Reading an antibody interface on SdhE, one variant at a time

Our target is SdhE, the FAD assembly factor, here from Alphaproteobacteria; it is a small protein that helps attach the FAD cofactor to succinate dehydrogenase. The binder is an antibody Fv, with a heavy chain (HC) and a light chain (LC). Everything we discuss, structures and outcomes alike, is computed, and so likely at best, not measured.

Target sequence: MTGDAELETRRKRLLYRSVYRGNKENDILLGQFARAHIAEFGIAELDQYERLLDTGDNEIFDWITGKVEVPTEADTPVLRKLLAFRVRF

Starting binder, HC then LC: VH: EVQLVESGAEVKKPGSSVKVSCMASGGTFRDLHISWVRQAPGQGLEWMGGIILYLDLTNYAQKFQGRVTITADASTSTVYMELSSLRSEDTAVYYCARDVSDGSSGSGGAGLSVWGQGTTVTVSS VL: QSALTQPASLSGSPGQSITISCSGSSSDIGLYDKVSWYQQHPGKAPKLIIYDVSKRPSGVSDRLSGSKSGTTASLTISGLQAEDEADYYCSSIDEDFRVVFGGGTKLTVL

Predicted structure:
């Protein structure tokens, strides 16, 4: 598989991981975010996004709503984009 | 609450294409995740592909990659499945079905809660 | 061949319990807890009876329960009744988020 084909495959898998989490609010938010931005992500952004998707749904929701402060180790450029993203429900 | 109504039976020759429609009512169309599943006579269920409408995002079974295309028309609340290069082995009932994850528990395409009535496609020479 | 393996047929007597197994590779059933089960009577569309491994849709009897351990899922039907005689299919999502089905189990109630 070529490097570009590997990136497209990874982008597709992470896009589906964004919509099939089992939490309706997070599925909609992360799905719309990924659909809007994932085509522009290079390897570094995909690494950051994948780590974000490995985070639990409640934890992500608490960051988005401001209920819990984002810990330093999770504070990445991709997460900052997500927190600024305006979703349609 | 969501209802799915499919187009009528088709008789096709080998080498041609078929396009089956699935009209949705009773919900918000853009919120739906729709799958297509077929069943040959006396055989089991076979997933062909699906679409997440609010993302315009399709996925296809590897077996059908390159032969199947799923599209949607929001103005008519209709999802389409087109299967090309038909063979006799494509004779089957074709179902559209709604995934529970499209605004509920997030079952991820593996929880098809509402089914169309099925469209019989017969491929013969 | 089906990605998920089910017994081709099973039988039980009214009032008994029966368990239908569904197994596959880790890539076909072992990565996510997204297993569903469908009941299909002759000439009818399939009906969802279990999703997300163990959840029942509204209107489905609590005689039906689902579970999963590793790469094997199970559907248990207790208190067998004549109307439980049907074909049963399991389903999961694979590592690429494609839906896969089992080959089906014909359940006969004697």
């Amino acid at each position: 598989m070529t490097g570009d084909a590997e990136l497209e495959t990874r982008r597709k898998r992470l896009l589906y991981r964004s919509v099939y989490r089992g939490n309706k609010e997070n599925d909609i938010l992360l799905g719309q975010f990924a659909r809007a931005h994932i085509a522009e992500f290079g390897i570094a952004e995909l690494d950051q996004y994948e780590r974000l998707l490995d985070t639990g749904d409640n934890e992500i929701f608490d960051w988005i709503t401001g209920k819990v402060e984002v810990p330093t180790e999770a504070d990445t450029p991709v997460l900052r984009k997500l927190l600024a993203f305006r979703v349609r429900f | 609450e969501v209802q799915l109504v499919e187009s009528g039976a088709e008789v096709k020759k080998p080498g041609s294409s078929v396009k089956v429609s699935c009209m949705a009512s009773g919900g918000t169309f853009r919120d739906l995740h729709i799958s297509w599943v077929r069943q040959a006579p006396g055989q089991g269920l076979e997933w062909m592909g699906g679409i997440i409408l609010y993302l315009d995002l399709t996925n296809y079974a590897q077996k059908f990659q390159g032969r199947v295309t799923i599209t949607a028309d929001a103005s008519t609340s209709t999802v389409y499945m087109e299967l090309s290069s038909l063979r006799s082995e494509d004779t089957a009932v074709y179902y559209c079905a709604r995934d529970v994850s499209d605004g509920s528990s997030g079952s991820g395409g593996a929880g098809l809660s509402v089914w169309g009535q099925g469209t019989t496609v017969t491929v013969s020479s | 061949q089906s990605a998920l393996t089910q017994p081709a047929s099973l039988s039980g007597s009214p009032g008994q319990s029966i368990t239908i197994s569904c197994s596959g590779s880790s890539s076909d059933i072992g990565l996510y807890d997204k297993v569903s089960w469908y009941q299909q009577h002759p000439g009818k569309a399939p009906k969802l009876i279990i999703y997300d491994v163990s959840k029942r849709p509204s209107g489905v009897s609590d005689r039906l329960s689902g579970s999963k351990s590793g790469t094997t899922a199970s559907l248990t039907i207790s208190g067998l009744q004549a109307e439980d005689e049907a074909d049963y299919y399991c389903s999961s999502i694979d590592e690429d988020f494609r839906v896969v089905f089992g080959g089906g189990t014909k359940l006969t109630v004697l």

Residues are counted straight along each chain as shown. The site is mostly helical and rich in positive charge: target Lys12, Arg13, Arg17, Lys24 and Arg35 surround a greasier strip of Leu15, Tyr16, Val19 and Tyr20. In the starting model, the second HC loop lies along that strip. HC Ile52 packs against target Tyr16, Val19 and Tyr20, HC Leu57 against Leu15 and Tyr16, and HC Leu55 reaches Gly31, Gln32 and Arg35. From the LC, Phe97 covers target Tyr16, Arg17 and Tyr20, while Asp96 forms a salt bridge with target Arg13. This is our first reference.

1. We begin with glutamine in place of LC Phe97. If this swap is tested, it should come out far behind the reference. The phenylalanine packs on target Tyr16, Arg17 and Tyr20; with glutamine, the model no longer settles on a reliable placement. The likely reason is that a polar side chain cannot replace the aromatic packing. The reference stays.

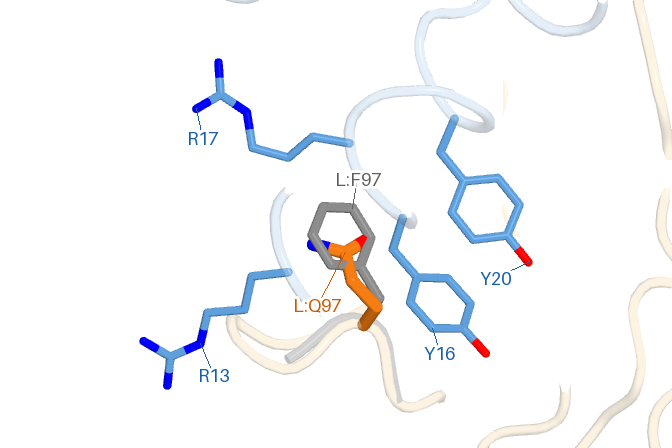
Glutamine in place of LC Phe97, laid onto the earlier design's pose, near target Arg13, Tyr16, Arg17 and Tyr20 (old side chain gray, new one orange, target residues blue). Here and below, any dashes link polar atoms that lie close in one sampled model; some don't hold up in repeat predictions, and the text doesn't count them.

2. Next, a pair: glycine in place of HC Ser101 and leucine in place of LC Glu95. Computed for the pair: much weaker binding to the target. In the reference, HC Ser101 only grazes target Tyr20, and LC Glu95 only grazes target Arg13. Losing a negative charge near that arginine may hurt, but contacts this slight don't explain so large a fall, and the pair can't be separated. The reference stays.

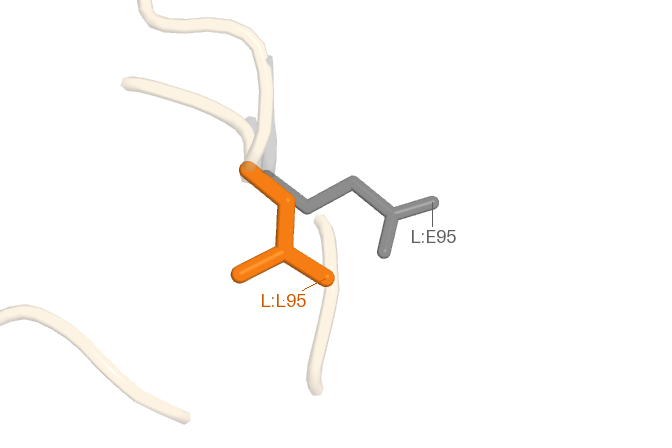
Leucine in place of LC Glu95, laid onto the earlier design's pose, with no target residue close enough to be drawn.

3. Now three HC swaps: serine in place of Arg30, methionine in place of His33 and phenylalanine in place of Gly103. The variant is set against the reference, and its predicted binding is found to be inferior. Phe103 does gain packing on target Ile28 and Gln32. But the antibody shifts, and HC Tyr54 loses its hydrogen bond to the backbone of target Asp27, while the backbone of HC Asp56 loses its bond to target Arg35. Perhaps the bulky new side chain forces that shift, though three swaps together leave this open. The reference stays.

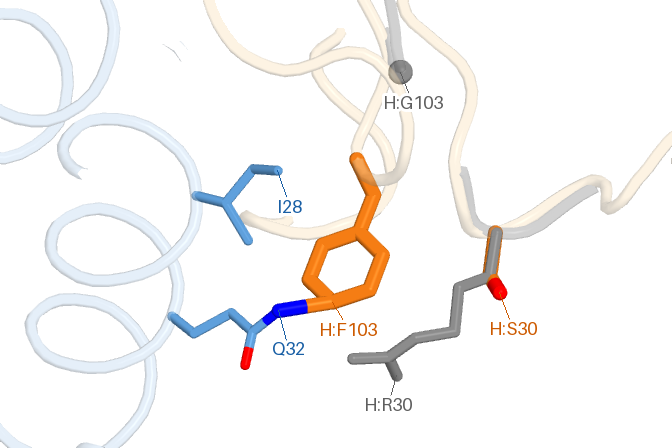
Phenylalanine in place of HC Gly103 and serine in place of HC Arg30, with the old binder laid onto the new pose, near target Ile28 and Gln32.

4. The same glycine, alone: arginine in place of HC Gly103. We try it, and binding to the target drops, per model. Position 103 sits at the edge of target Lys24 before and after, and the antibody again shifts. A plausible cause is repulsion, since arginine brings positive charge towards a lysine. The reference stays.

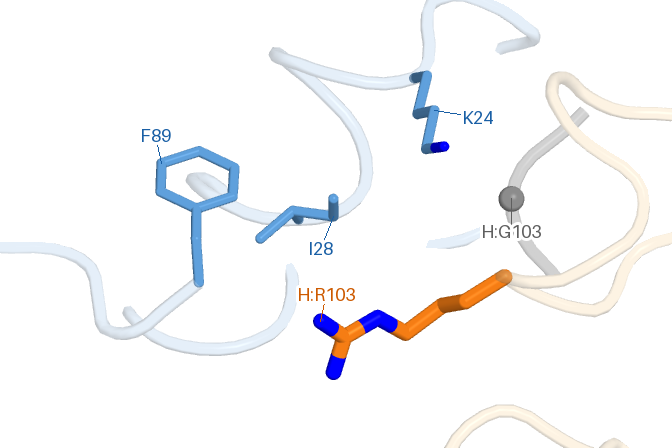
Arginine in place of HC Gly103, near target Lys24, Ile28 and Phe89.

5. Three more on the HC: histidine in place of Arg30, tyrosine in place of Gly103 and arginine in place of Ser104. The modelled consequence is weakened binding. There are real gains: Tyr103 packs on target Ile28 and hydrogen-bonds to Gln32, and HC His33 now packs on and hydrogen-bonds to target Tyr20. Against that, HC Tyr54 loses its bond to the backbone of target Asp27, and HC Leu55 its packing on Gly31. Arg104 also adds positive charge beside target Lys24, which may count against it. Contacts alone don't settle the balance. The reference stays.

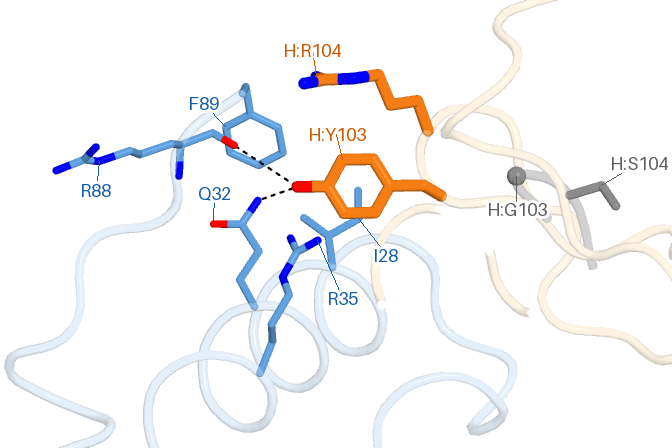
Tyrosine in place of HC Gly103 and arginine in place of HC Ser104, with the old binder laid onto the new pose, near target Ile28, Gln32, Arg35, Arg88 and Phe89.

6. A single swap: leucine in place of HC Gly109. If it is tested, it should come out about level with the reference. Glycine sits at the margin of target Tyr20, and so does leucine. The extra bulk apparently finds nothing useful to pack against. The reference stays.

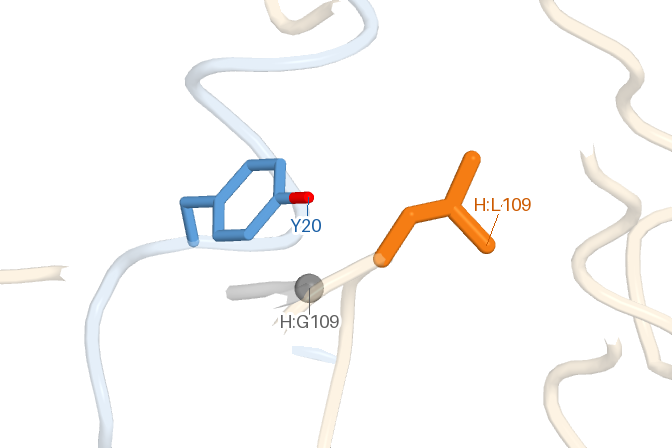
Leucine in place of HC Gly109, near target Tyr20.

7. Back to the second HC loop, with phenylalanine in place of Leu57 and isoleucine in place of Thr58. Computed for the pair: far weaker binding to the target. Leu57 packs on target Leu15 and Tyr16, and the backbone of Thr58 hydrogen-bonds to Tyr16. The variant gives no trustworthy placement for either residue. Phenylalanine may be too large for leucine's spot, but the pair doesn't tell us which swap matters more. The reference stays.

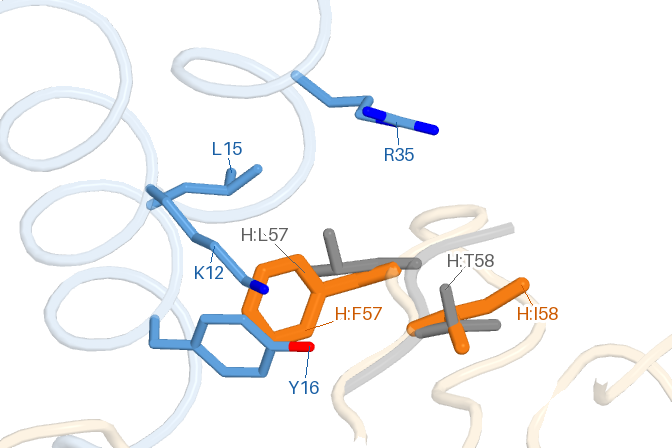
Phenylalanine in place of HC Leu57 and isoleucine in place of HC Thr58, laid onto the earlier design's pose, near target Lys12, Leu15, Tyr16 and Arg35.

8. Three larger side chains: arginine in place of HC Tyr54, tryptophan in place of HC Leu55 and tryptophan in place of LC Phe97. Set against the reference, the variant is predicted to be far inferior. Tyr54 had packed on target Gln32 and bonded to the backbone of Asp27; Leu55 had covered Gly31, Gln32 and Arg35; Phe97 had covered Tyr16, Arg17 and Tyr20. None of the replacements is placed reliably. Too much bulk is a fair guess, with the blame shared three ways. The reference stays.

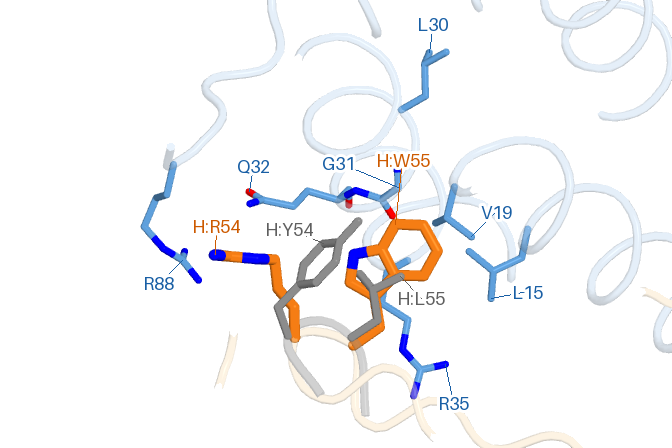
Tryptophan in place of HC Leu55 and arginine in place of HC Tyr54, laid onto the earlier design's pose, near target Leu15, Val19, Leu30, Gly31, Gln32, Arg35 and Arg88.

9. A subtle one: leucine in place of HC Ile52. We try it, and binding to the target drops sharply, per model. Isoleucine packs on target Tyr16, Val19 and Tyr20, and with leucine that placement is no longer dependable. The two side chains are equally greasy and have the same number of atoms, so the difference is probably one of shape. The reference stays.

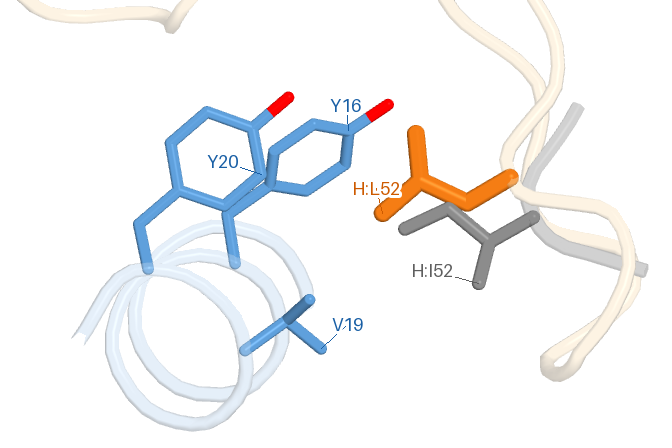
Leucine in place of HC Ile52, near target Tyr16, Val19 and Tyr20.

10. Another single swap: aspartate in place of HC Leu55. The expected consequence is weakened binding. Leucine packs on target Gly31, Gln32 and Arg35, and its backbone also bonds to Arg35. With aspartate, the model is unsure of the arrangement. A charged side chain probably can't replace greasy packing here, even with an arginine nearby. The reference stays.

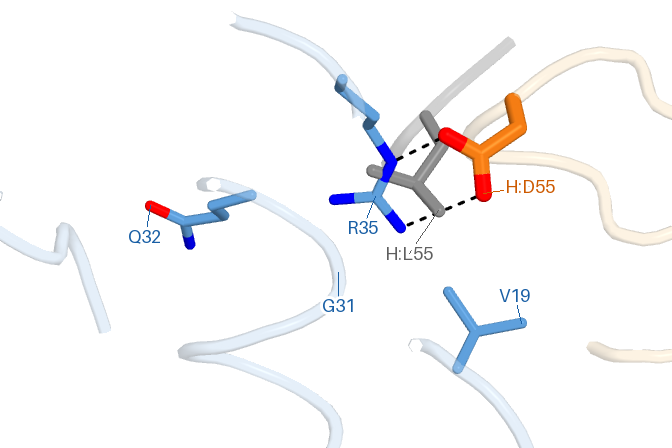
Aspartate in place of HC Leu55, near target Val19, Gly31, Gln32 and Arg35.

11. Now aspartate in place of HC Asn59. If this is tested, it should come out roughly level with the reference. Asparagine hydrogen-bonds to target Lys12 and packs on Tyr16. Aspartate makes a salt bridge with Lys12 but gives up the Tyr16 packing, while neighboring HC Leu57 picks up target Arg35. The gained charge pairing and the lost packing may simply offset each other. The reference stays.

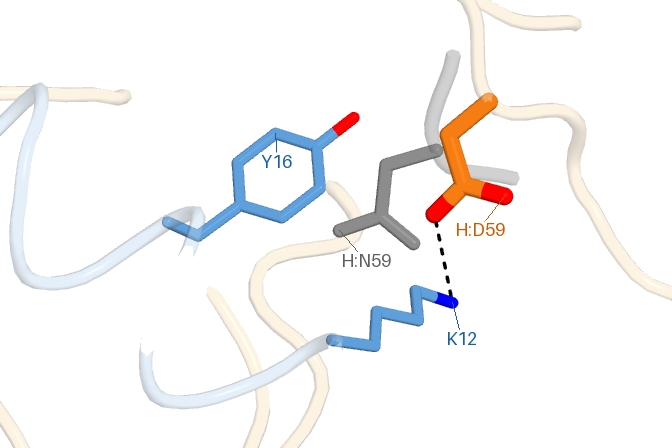
Aspartate in place of HC Asn59, near target Lys12 and Tyr16.

12. Three HC swaps: valine in place of Leu57, valine in place of Thr58 and leucine in place of Gly108. Computed for the trio: far weaker binding to the target. The packing of Leu57 on target Leu15 and Tyr16 can no longer be relied on, nor can the backbone bond from position 58 to Tyr16. Gly108 had only brushed Tyr20. Valine is shorter than leucine and may fill the space at 57 poorly, but no single swap can be singled out. The reference stays.

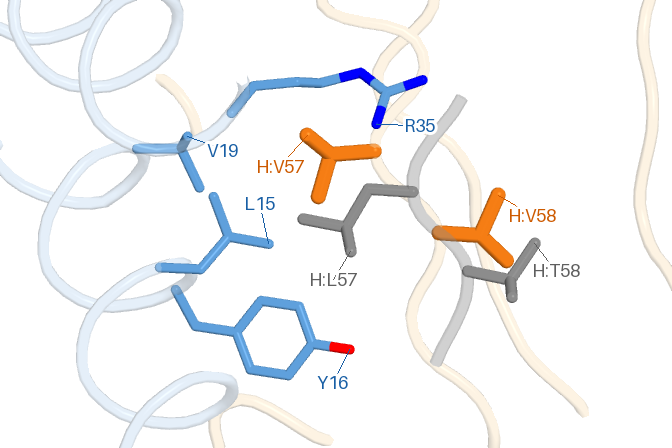
Valine in place of HC Leu57 and valine in place of HC Thr58, near target Leu15, Tyr16, Val19 and Arg35.

13. Another trio: arginine in place of HC Tyr54, isoleucine in place of HC Leu57 and methionine in place of LC Phe97. Set against the reference, this variant's predicted binding is found to be far inferior. All three old residues touch the target, and none of the new ones is placed with confidence. Methionine is greasy but has no aromatic ring, which may matter against target Tyr16 and Tyr20; the other two swaps could matter as much. The reference stays.

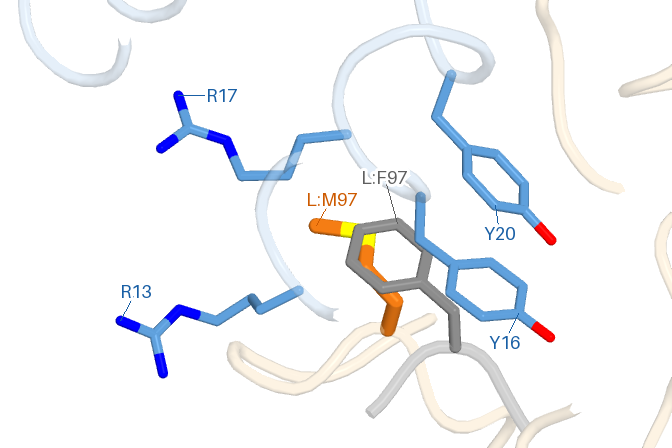
Methionine in place of LC Phe97, near target Arg13, Tyr16, Arg17 and Tyr20.

14. Two on the LC: threonine in place of Lys34 and aspartate in place of Phe97. We try them, and binding to the target falls a long way, per model. Lys34 merely skirts target Tyr20, whereas Phe97 packs on Tyr16, Arg17 and Tyr20. Aspartate might have paired with a nearby arginine, yet no reliable arrangement appears. Lost aromatic packing is the likelier cause, though the swaps came together. The reference stays.

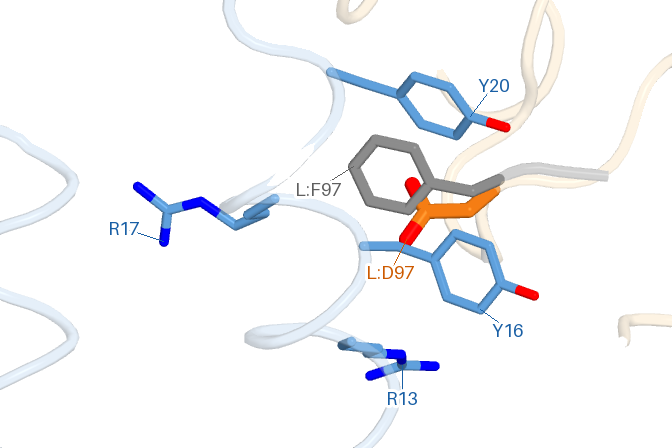
Aspartate in place of LC Phe97, laid onto the earlier design's pose, near target Arg13, Tyr16, Arg17 and Tyr20.

15. One position along: leucine in place of LC Asp96. The modelled consequence is strengthened binding. The salt bridge to target Arg13 goes, and leucine packs on Thr9 and Arg13 instead. Elsewhere, HC Asp31 forms a salt bridge with target Lys24, and HC Leu57 adds packing on Arg35. Greasy contact with the arginine's carbon chain may be worth more here than the charge pairing. Leu96 is carried forward, and this variant is the new reference.

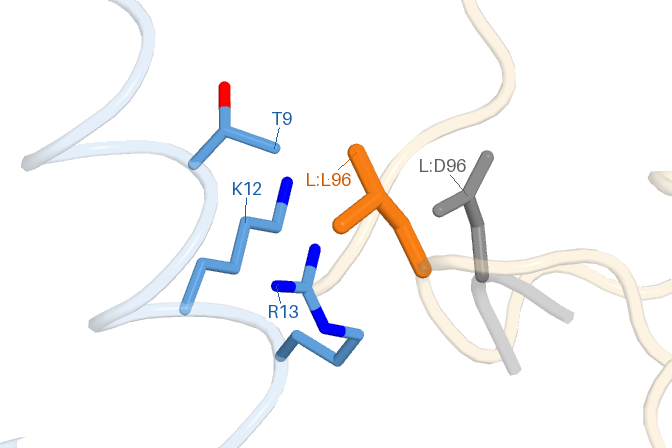
Leucine in place of LC Asp96, near target Thr9, Lys12 and Arg13.

16. From there, glutamate in place of HC Asp99 and valine in place of LC Leu96. If the pair is tested, it should come out ahead of the reference. Asp99 had no steady contact; Glu99 hydrogen-bonds to target Tyr20, plausibly because its side chain is longer. Val96 packs on Lys12 rather than on Thr9 and Arg13. HC His33 also gains packing and a hydrogen bond on Tyr20, although HC Ser101 loses its packing there and LC Arg98 comes near Lys12, like charge against like. The two swaps share the credit. Both are carried forward in the new reference.

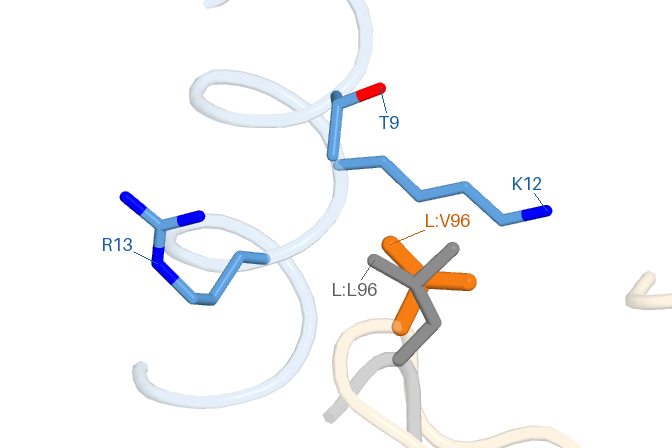
Valine in place of LC Leu96, near target Thr9, Lys12 and Arg13.

17. Two more on the HC: threonine in place of Ser105 and lysine in place of Ala110. Computed for the pair: weaker binding to the target. Thr105 moves from the fringe of target Gly22 and Asn23 to that of Asp27, and Lys110 touches nothing steadily, as alanine did before it. What disappears is the pair of hydrogen bonds from HC His33 and Glu99 to target Tyr20. Their loss probably accounts for the drop, but we can't say which swap causes it. The reference stays.

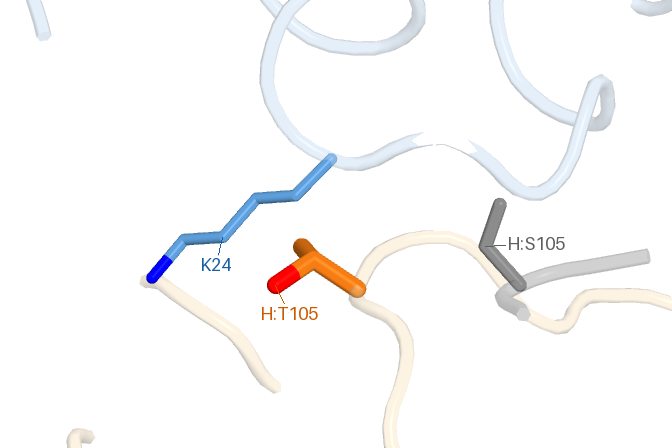
Threonine in place of HC Ser105, with the old binder laid onto the new pose, near target Lys24.

18. Finally, aspartate in place of HC Tyr54, threonine in place of HC Ser105 and lysine in place of HC Gly108. Set against the reference, the variant is predicted to be superior. Tyr54 had packed on target Ile28 and Gln32 and bonded to the backbone of Asp27; Asp54 keeps just a hydrogen bond to Gln32. The backbone of Thr105 now bonds to the backbone of Lys24, and Lys108 packs on Tyr20. Lysine probably helps by offering a long side chain where glycine has none. HC Arg30, however, now sits near target Arg88, an unfavorable pairing of charge. The three swaps share the credit, and all are carried forward.

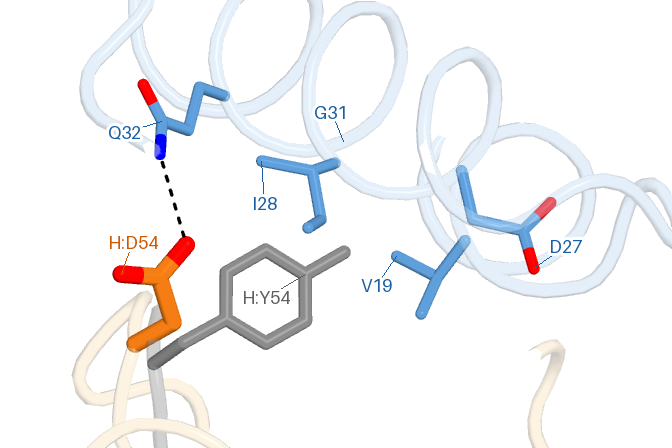
Aspartate in place of HC Tyr54, near target Val19, Asp27, Ile28, Gly31 and Gln32.

That last variant is the best overall, predicted to bind far better than the starting design. It carries Asp54, Glu99, Thr105 and Lys108 on the HC, and Val96 on the LC.

Final binder, HC then LC: VH: EVQLVESGAEVKKPGSSVKVSCMASGGTFRDLHISWVRQAPGQGLEWMGGIILDLDLTNYAQKFQGRVTITADASTSTVYMELSSLRSEDTAVYYCAREVSDGSTGSKGAGLSVWGQGTTVTVSS VL: QSALTQPASLSGSPGQSITISCSGSSSDIGLYDKVSWYQQHPGKAPKLIIYDVSKRPSGVSDRLSGSKSGTTASLTISGLQAEDEADYYCSSIDEVFRVVFGGGTKLTVL

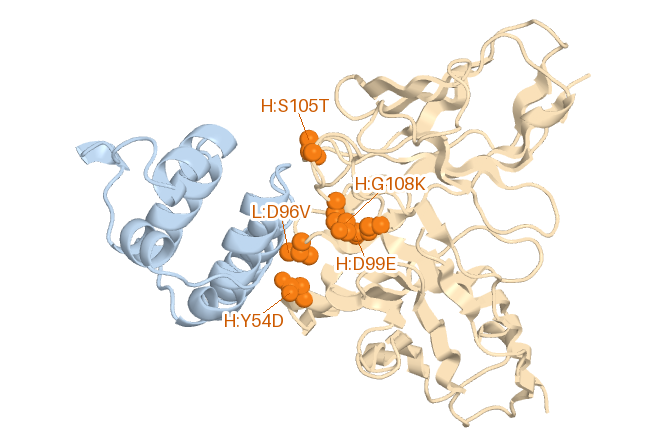
The whole final complex, with the target pale blue, the binder pale orange, and the side chains that differ from the start shown as orange spheres.

So what does this target want from a binder? The predictions favor a greasy core against the helical strip. Isoleucine at HC 52 suits target Tyr16 and Val19, and even leucine is predicted to do badly there. Leucine at HC 55 belongs over Gly31, Gln32 and Arg35, where aspartate falls short. HC Leu57 and LC Phe97 look just as settled: every replacement tried at either fares far worse, though only glutamine at 97 was tested alone.

Around that core, the predictions favor a small greasy residue at LC 96, since leucine alone improves on aspartate, and valine does well in company. At HC 59, asparagine and aspartate both suit Lys12. Glutamate at HC 99 and lysine at HC 108 each gain contact with Tyr20, but their separate worth is untested. Threonine at HC 105 appears in one weaker and one stronger combination, so its value depends on its neighbors or remains unclear.

As for what to avoid, the predictions disfavor arginine at HC 103, near Lys24, and the bulky aromatics tried there also lose ground, always alongside other swaps. On a surface this positive, added positive charge needs a clear packing partner, as HC Lys108 has in Tyr20.